How does an antibody hold on to a surface where charged and oily side chains lie side by side? That is the problem posed by our target, a bacterial plasmid stabilization protein. Its largely helical site mixes glutamates and aspartates, which are costly to pull out of water, with alanines, valines and aromatic rings.

Here is the target: MEFEFHPAAEAEYEEAARRYDQVSPELGDRFVAEIESAVGRVCHNPDWFRKLTPRVRRCLVRTFPYGLLFEADAGRIVIVAVMHLHRHPDYWKCRSAEGGKP

And here is the starting antibody Fv: VH: QVQLQESGGGLVQPRGSLKLSCAASGFTFNRDSMNWVRQAPGKGLEWVARINPEFLSYATYYADSVRDRFTISRDDSQSMLYLQMNNLKTEDTGIYYCVRDKNPRGMQYWGQGTTLTVSS VL: DIQLTQSPSSLAVSAGEKVTMNCKSSQNDDDDDGLYILLAWYRQKPGQSPKLLIYWAYSRASGVPDRFTGSGSGTDFTLTISSVQAEDLAVYYCKQRYGVITFGGGTKLEIK

Structure prediction before any mutation:
Amino acid sequence: MEFEFHPAAEAEYEEAARRYDQVSPELGDRFVAEIESAVGRVCHNPDWFRKLTPRVRRCLVRTFPYGLLFEADAGRIVIVAVMHLHRHPDYWKCRSAEGGKP
Amino acid sequence: QVQLQESGGGLVQPRGSLKLSCAASGFTFNRDSMNWVRQAPGKGLEWVARINPEFLSYATYYADSVRDRFTISRDDSQSMLYLQMNNLKTEDTGIYYCVRDKNPRGMQYWGQGTTLTVSS
Amino acid sequence: DIQLTQSPSSLAVSAGEKVTMNCKSSQNDDDDDGLYILLAWYRQKPGQSPKLLIYWAYSRASGVPDRFTGSGSGTDFTLTISSVQAEDLAVYYCKQRYGVITFGGGTKLEIK
């Protein structure tokens, strides 16, 4: 399964990883590993994750208060957000296929 | 295409020093963690060291067997990875591989290796 | 730290046979089974550098034939070769990441 990050999602991932790294390098590394694990689970079986909207599903990141929001289409995954679960639930919606298309 | 080319291996006496280099191309080097993995003759793979990218503060990690003797470093402007090895021991003998750890994809790309022999 | 135990340490089979080899994670008391997906399998043919076969526990790397299958979850993982060929003579390593990188001890596959 092929995947890519929406640019805003990539920035969210890197900023979150940086913040955990500032607490300790080990915590930053664990965050990166948990994101990789979540991407792997999404790419392995994207349909296992229920839809939050008609196009977007969410995979919870283990240990950390984050979710991967993604769209799955024709064997391709687009990660539209690396969302802190305490953020407003709608802030990322302009990034969906109609709003964030390449 | 991703390419990793190690160099700098050779024959060194115990307690000697040597610096390994790895030239990287075909990818955006400055966003990835980089690793050294070694293999003693006839033995399995042993992870040696990792250096994180700039956005993770270039943090470094070492196996216990090499801590305080080896230093991993990188030069993002030249896409180079280094391993400075001091106070070498015969058990450090082996092939040393440069390995790209693409975040968040993991450790997928390996070089061909460079051989270090530590012998009297 | 996580330790990976591979079994068997070696085996010999005839071409065309099915081969199964195992990798077991020691898994810390802090439970990191969400990282089980980061289990990978590498093949090292004689005289060559390791090559990635399976990543994310189940996914075949580019160019890896369909006869190679990764399976398992939690602490127990399996690499299966459905019909072994002469070119599969190699040592196979599992690898996992949790902070540090850990390799299993390897399984040597010989073809009779």

Every structure and binding effect we discuss is computed, not measured. Numbering runs sequentially along each chain. Each step mutates the best design so far, which we call the baseline.

## Step 1: R31Y and S57P

We begin with heavy-chain R31Y and S57P. Arg31 forms salt bridges with target Glu10 and Glu14, while Ser57 hydrogen-bonds to target Asp21. The model suggests that the pair leaves affinity far lower than before. No reliable pose emerges, and we cannot separate the two effects.

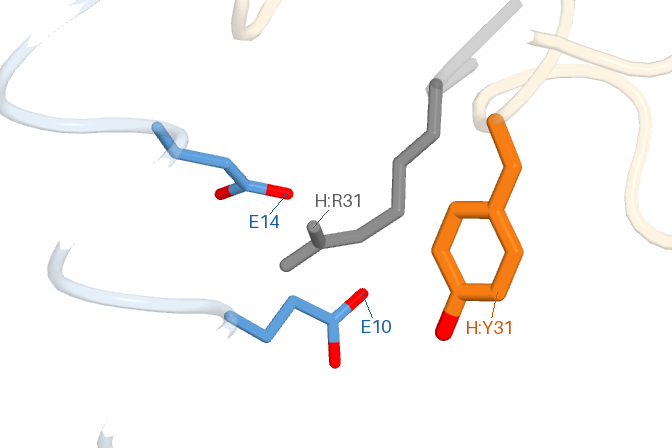
Heavy-chain R31Y near target Glu10 and Glu14, with the old side chain gray, the new one orange and the target's residues blue. Dashes in these pictures mark polar contacts in a single prediction; the text goes by what most predictions agree on, which may be fewer bonds.

## Step 2: F55A and Y58F

Heavy-chain F55A removes a ring resting on target Glu14, and light-chain Y58F removes the hydroxyl from one against target His44. Together they are expected to weaken binding greatly. The complex becomes uncertain; losing a whole ring seems the likelier cause, though neither mutation is tested alone.

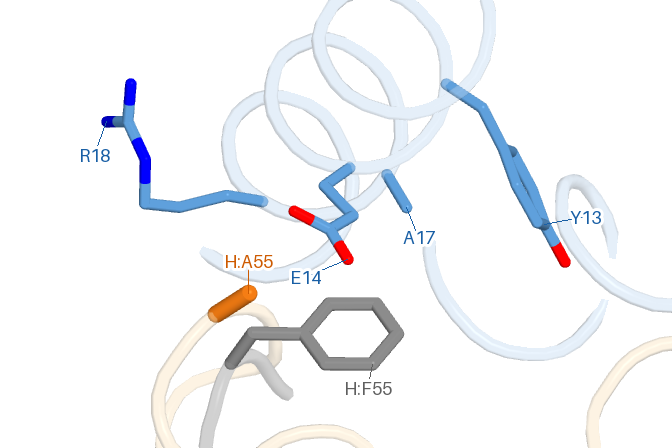
Heavy-chain F55A near target Tyr13, Glu14, Ala17 and Arg18.

## Step 3: K102F

Heavy-chain K102F replaces a CDR-H3 lysine that has no lasting target contact. The change badly hurts predicted binding. We get no dependable pose, and the contacts offer no explanation.

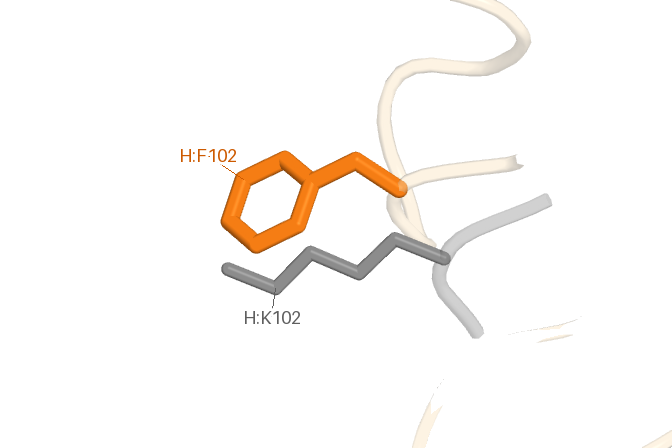
Heavy-chain K102F, with no target residue close enough to show.

## Step 4: D101N

Next door, heavy-chain D101N neutralizes an aspartate that also lacks a steady target partner. Compared with the baseline, it produces tighter computed binding, so we carry it forward. Asn101 makes no steady contact either. Perhaps shedding negative charge suits this acidic site, or perhaps the loop settles differently.

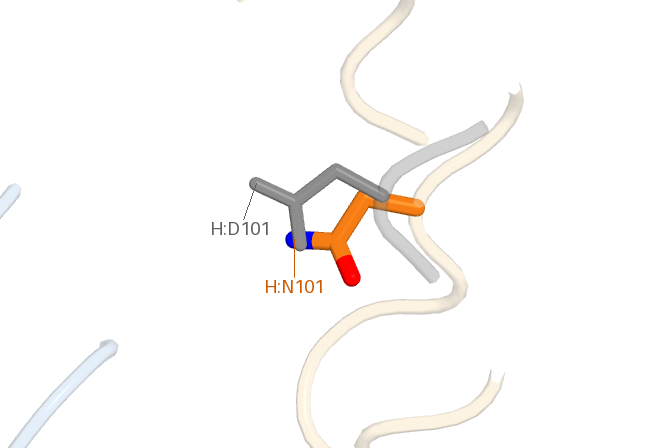
Heavy-chain D101N, with no target residue in range.

## Step 5: G34L

Light-chain G34L alters a CDR-L1 glycine whose backbone hydrogen-bonds to target Ser37. The modelled grip loosens. Leu34 lies against target Ala33 and Glu34, and light-chain Arg97 gains a salt bridge to target Asp29, but the backbone bond disappears. Glycine may permit a loop shape that leucine resists.

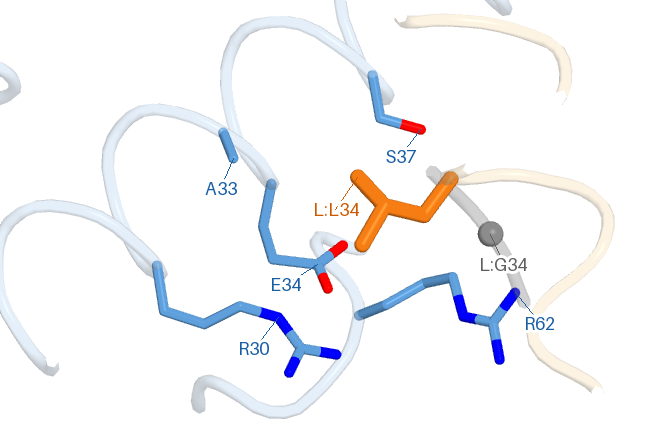
Light-chain G34L near target Ala33, Glu34 and Ser37.

## Step 6: N103G

Heavy-chain N103G strips away a CDR-H3 side chain touching target Val32. The model suggests that this lowers affinity. Gly103 only grazes target Glu36, heavy-chain Gly106 loses its backbone hydrogen bond to that glutamate, and light-chain Tyr98 releases target Arg30. Added flexibility may unsettle the loop and its neighbors.

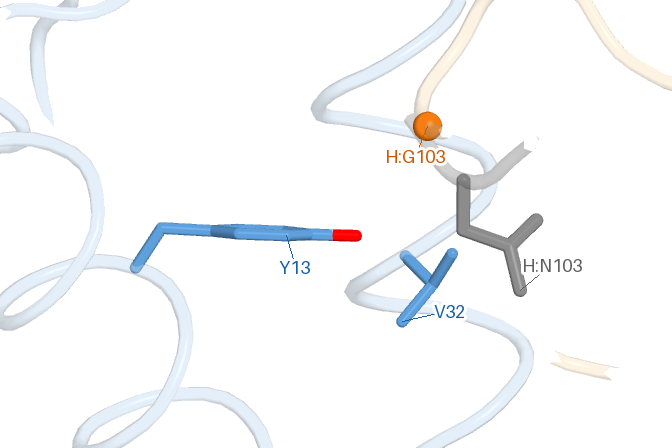
Heavy-chain N103G near target Tyr13 and Val32.

## Step 7: D33Q and L38R

Now take light-chain D33Q and L38R, in CDR-L1. Asp33 brushes target Arg62, and Leu38 sits against target Ala33 and Glu36. The pair is expected to weaken binding sharply. No trustworthy pose remains. Arginine might fit poorly despite the nearby acids, but either mutation could be responsible.

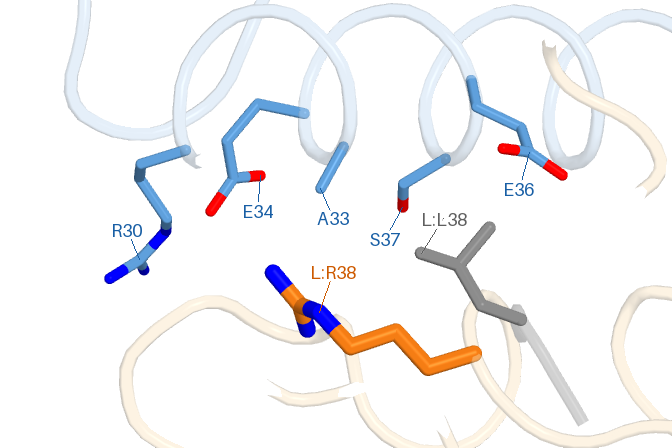
Light-chain L38R near target Ala33, Glu34, Glu36 and Ser37.

## Step 8: R31G

Heavy-chain R31G removes the CDR-H1 arginine paired with target Glu10 and Glu14. The change is roughly neutral for predicted binding, and the baseline stays. Both salt bridges vanish, so they may barely repay the cost of displacing water. Suspicion for step 1 shifts toward the proline, although tyrosine could bring its own trouble.

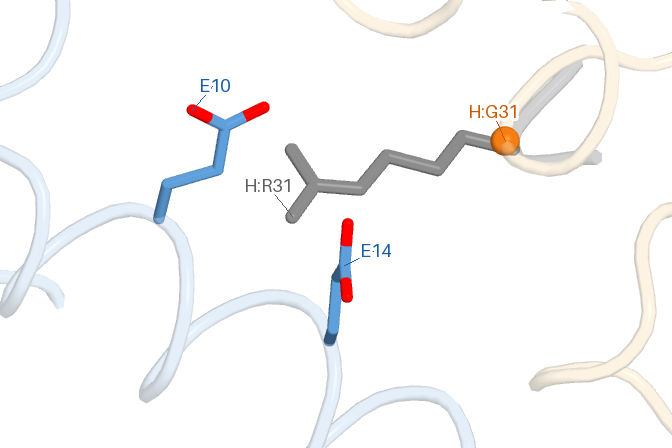
Heavy-chain R31G near target Glu10 and Glu14.

## Step 9: L38E

Light-chain L38E puts an acid where leucine meets target Ala33 and Glu36. Against the baseline, it produces much looser computed binding. Glu38 finds no stable partner, the pose shifts, and contacts with target Val32, Glu36 and Gly40 fall away. Repulsion from Glu36 plausibly compounds the lost packing.

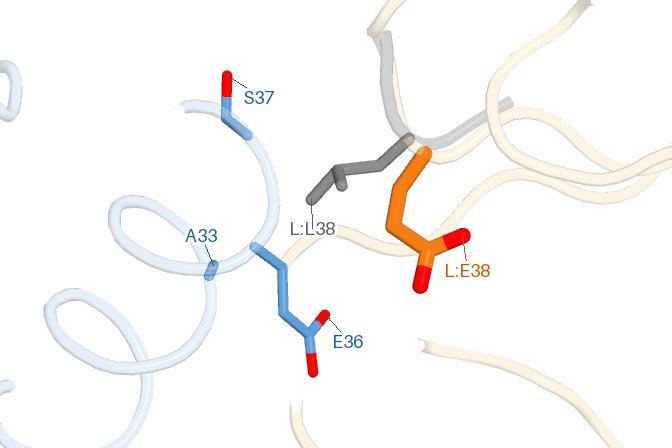
Light-chain L38E near target Ala33, Glu36 and Ser37.

## Step 10: F55Q

Heavy-chain F55Q swaps the CDR-H2 ring on target Glu14 for a polar amide. The predicted grip loosens drastically, leaving no convincing pose. Taken with step 2, this suggests that the target helix needs a broad, nonpolar partner here.

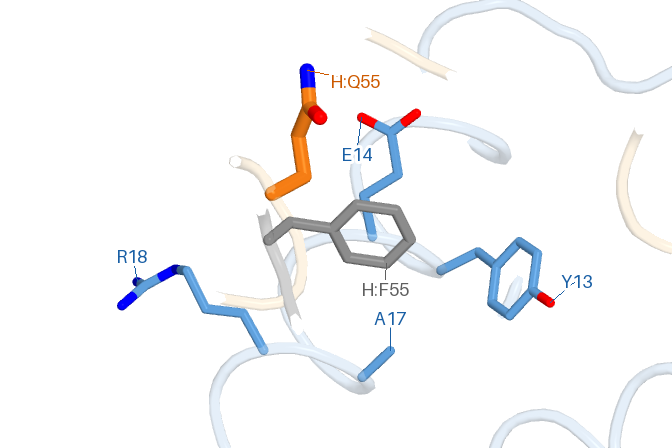
Heavy-chain F55Q near target Tyr13, Glu14, Ala17 and Arg18.

## Step 11: A59L and L38I

Heavy-chain A59L enlarges a residue touching target Pro25, while light-chain L38I reshapes the one against target Ala33 and Glu36. The model suggests that affinity ends up far lower. Without a reliable pose, we can only suspect crowding at Pro25 or a poor fit for isoleucine's branch.

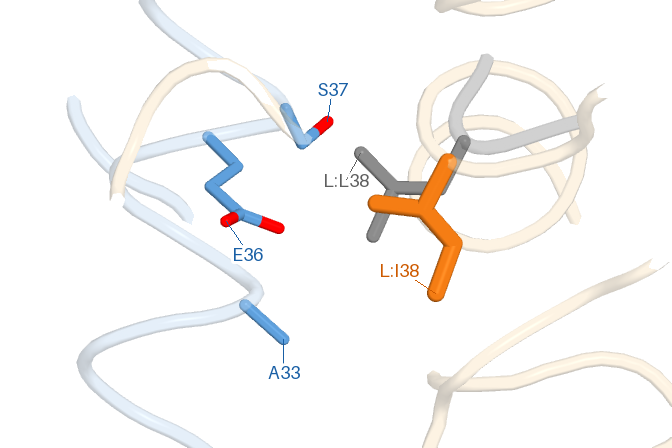
Light-chain L38I near target Ala33, Glu36 and Ser37.

## Step 12: S57L

Heavy-chain S57L replaces the CDR-H2 serine that hydrogen-bonds to target Asp21. It is expected to weaken binding severely, and the antibody has no clear placement. Neither leucine nor the earlier proline offers a hydroxyl, so a small hydrogen-bond donor probably matters here.

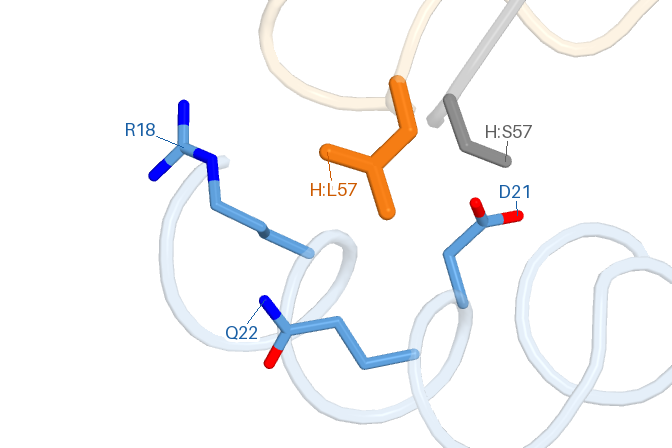
Heavy-chain S57L near target Arg18, Asp21 and Gln22.

## Step 13: K102F and R105F

Heavy-chain K102F returns, this time with R105F in the same loop. Lys102 has no steady contact, and Arg105 leans on target Phe3. The double change helps predicted binding and becomes our baseline.

Phe102 now covers target Phe3 and Glu36, while Phe105 lies against target Glu10, Tyr13 and Glu14. Some packing is lost, including that of heavy-chain Asn103 on target Val32, but the rings probably bury enough surface to compensate. Why does this differ from step 3? Replacing Arg105 may free Phe3 for Phe102, though D101N is also present now and R105F is never tested alone.

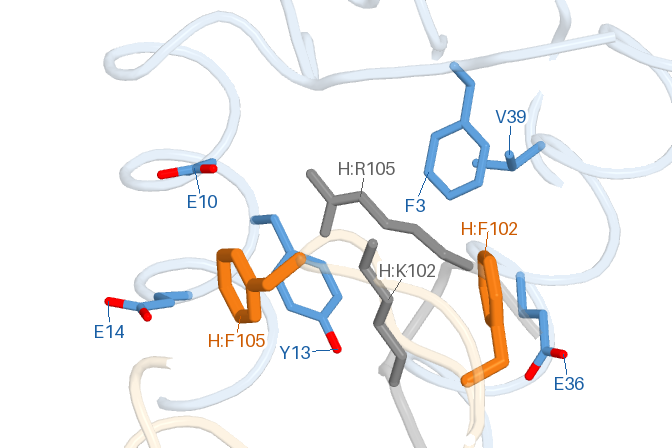
Heavy-chain K102F and R105F near target Phe3, Glu10, Tyr13, Glu14 and Glu36.

## Step 14: W56L and Y98W

Consider light-chain W56L and Y98W. Trp56, in CDR-L2, spans target Phe3, Val39, Gly40 and Cys43. Tyr98, in CDR-L3, touches target Ala33 and Arg30, hydrogen-bonding to the latter. Relative to the baseline, the pair produces looser modelled binding.

Leu56 reaches only Gly40, Trp98 touches Arg30 without the hydrogen bond, and heavy-chain Asn52 and Tyr61 lose their bonds to target Asp29. Poorer coverage of the nonpolar patch is a plausible cause, but both mutations may contribute.

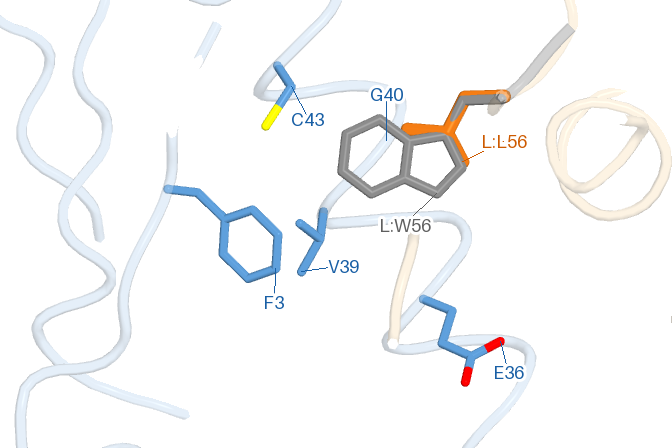
Light-chain W56L near target Phe3, Val39, Gly40 and Cys43.

## Step 15: D32Y and N103S

Heavy-chain D32Y and N103S alter CDR-H1 and CDR-H3. Asp32 has no persistent target contact, and Asn103 now just skims target Phe3. The predicted grip tightens, and we keep both.

Neither new residue holds the target steadily, but heavy-chain Leu56 gains contact with target Val32, and light-chain Trp56 with target Glu36. The benefit looks indirect, possibly from removing another negative charge, and we cannot assign it to either mutation.

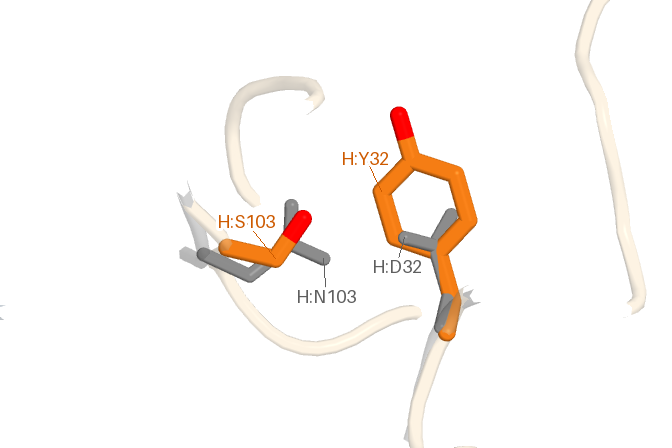
Heavy-chain D32Y and N103S, with no target residue near enough to draw.

## Step 16: Y36S

Light-chain Y36S shrinks a CDR-L1 residue with no steady target contact. The model suggests that affinity stays about where it was, and we retain tyrosine. Ser36 also makes no steady contact, though light-chain Leu35 picks up target Glu34. The ring seems dispensable.

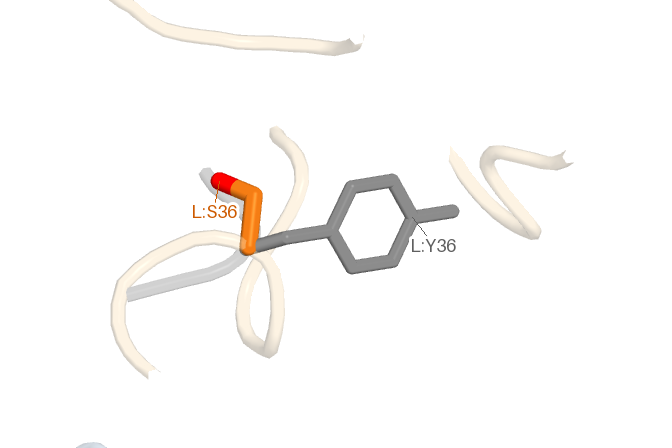
Light-chain Y36S, with no target residue in range.

## What the target wants

Our best design comes from step 15, carries heavy-chain D32Y, D101N, K102F, N103S and R105F, and is predicted to bind far better than the start.

Here is its sequence: VH: QVQLQESGGGLVQPRGSLKLSCAASGFTFNRYSMNWVRQAPGKGLEWVARINPEFLSYATYYADSVRDRFTISRDDSQSMLYLQMNNLKTEDTGIYYCVRNFSPFGMQYWGQGTTLTVSS VL: DIQLTQSPSSLAVSAGEKVTMNCKSSQNDDDDDGLYILLAWYRQKPGQSPKLLIYWAYSRASGVPDRFTGSGSGTDFTLTISSVQAEDLAVYYCKQRYGVITFGGGTKLEIK

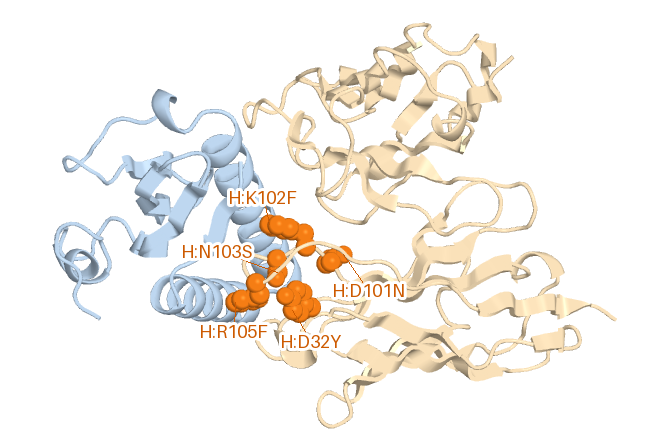
The whole final complex, with the target pale blue, the antibody pale orange and the mutated side chains as orange spheres.

The predictions favor broad nonpolar contacts: heavy-chain Phe55 against target Tyr13, Glu14 and Ala17, heavy-chain Phe102 and Phe105 as a pair, and probably light-chain Trp56 over the patch around target Val39. Light-chain position 38, facing target Ala33 and Glu36, fares best as leucine.

Among polar contacts, they favor a small hydroxyl at heavy-chain 57 for target Asp21. The best design also keeps heavy-chain Arg50, Asn52 and Tyr61 around target Asp29, although no step mutates them, whereas the salt bridges of heavy-chain Arg31 appear optional.

Finally, the predictions lean toward a neutral residue at heavy-chain 101, and perhaps at 32. They argue against charge at light-chain 38, bulk at light-chain 34 or heavy-chain 57, glycine at heavy-chain 103, and giving up the ring at heavy-chain 55.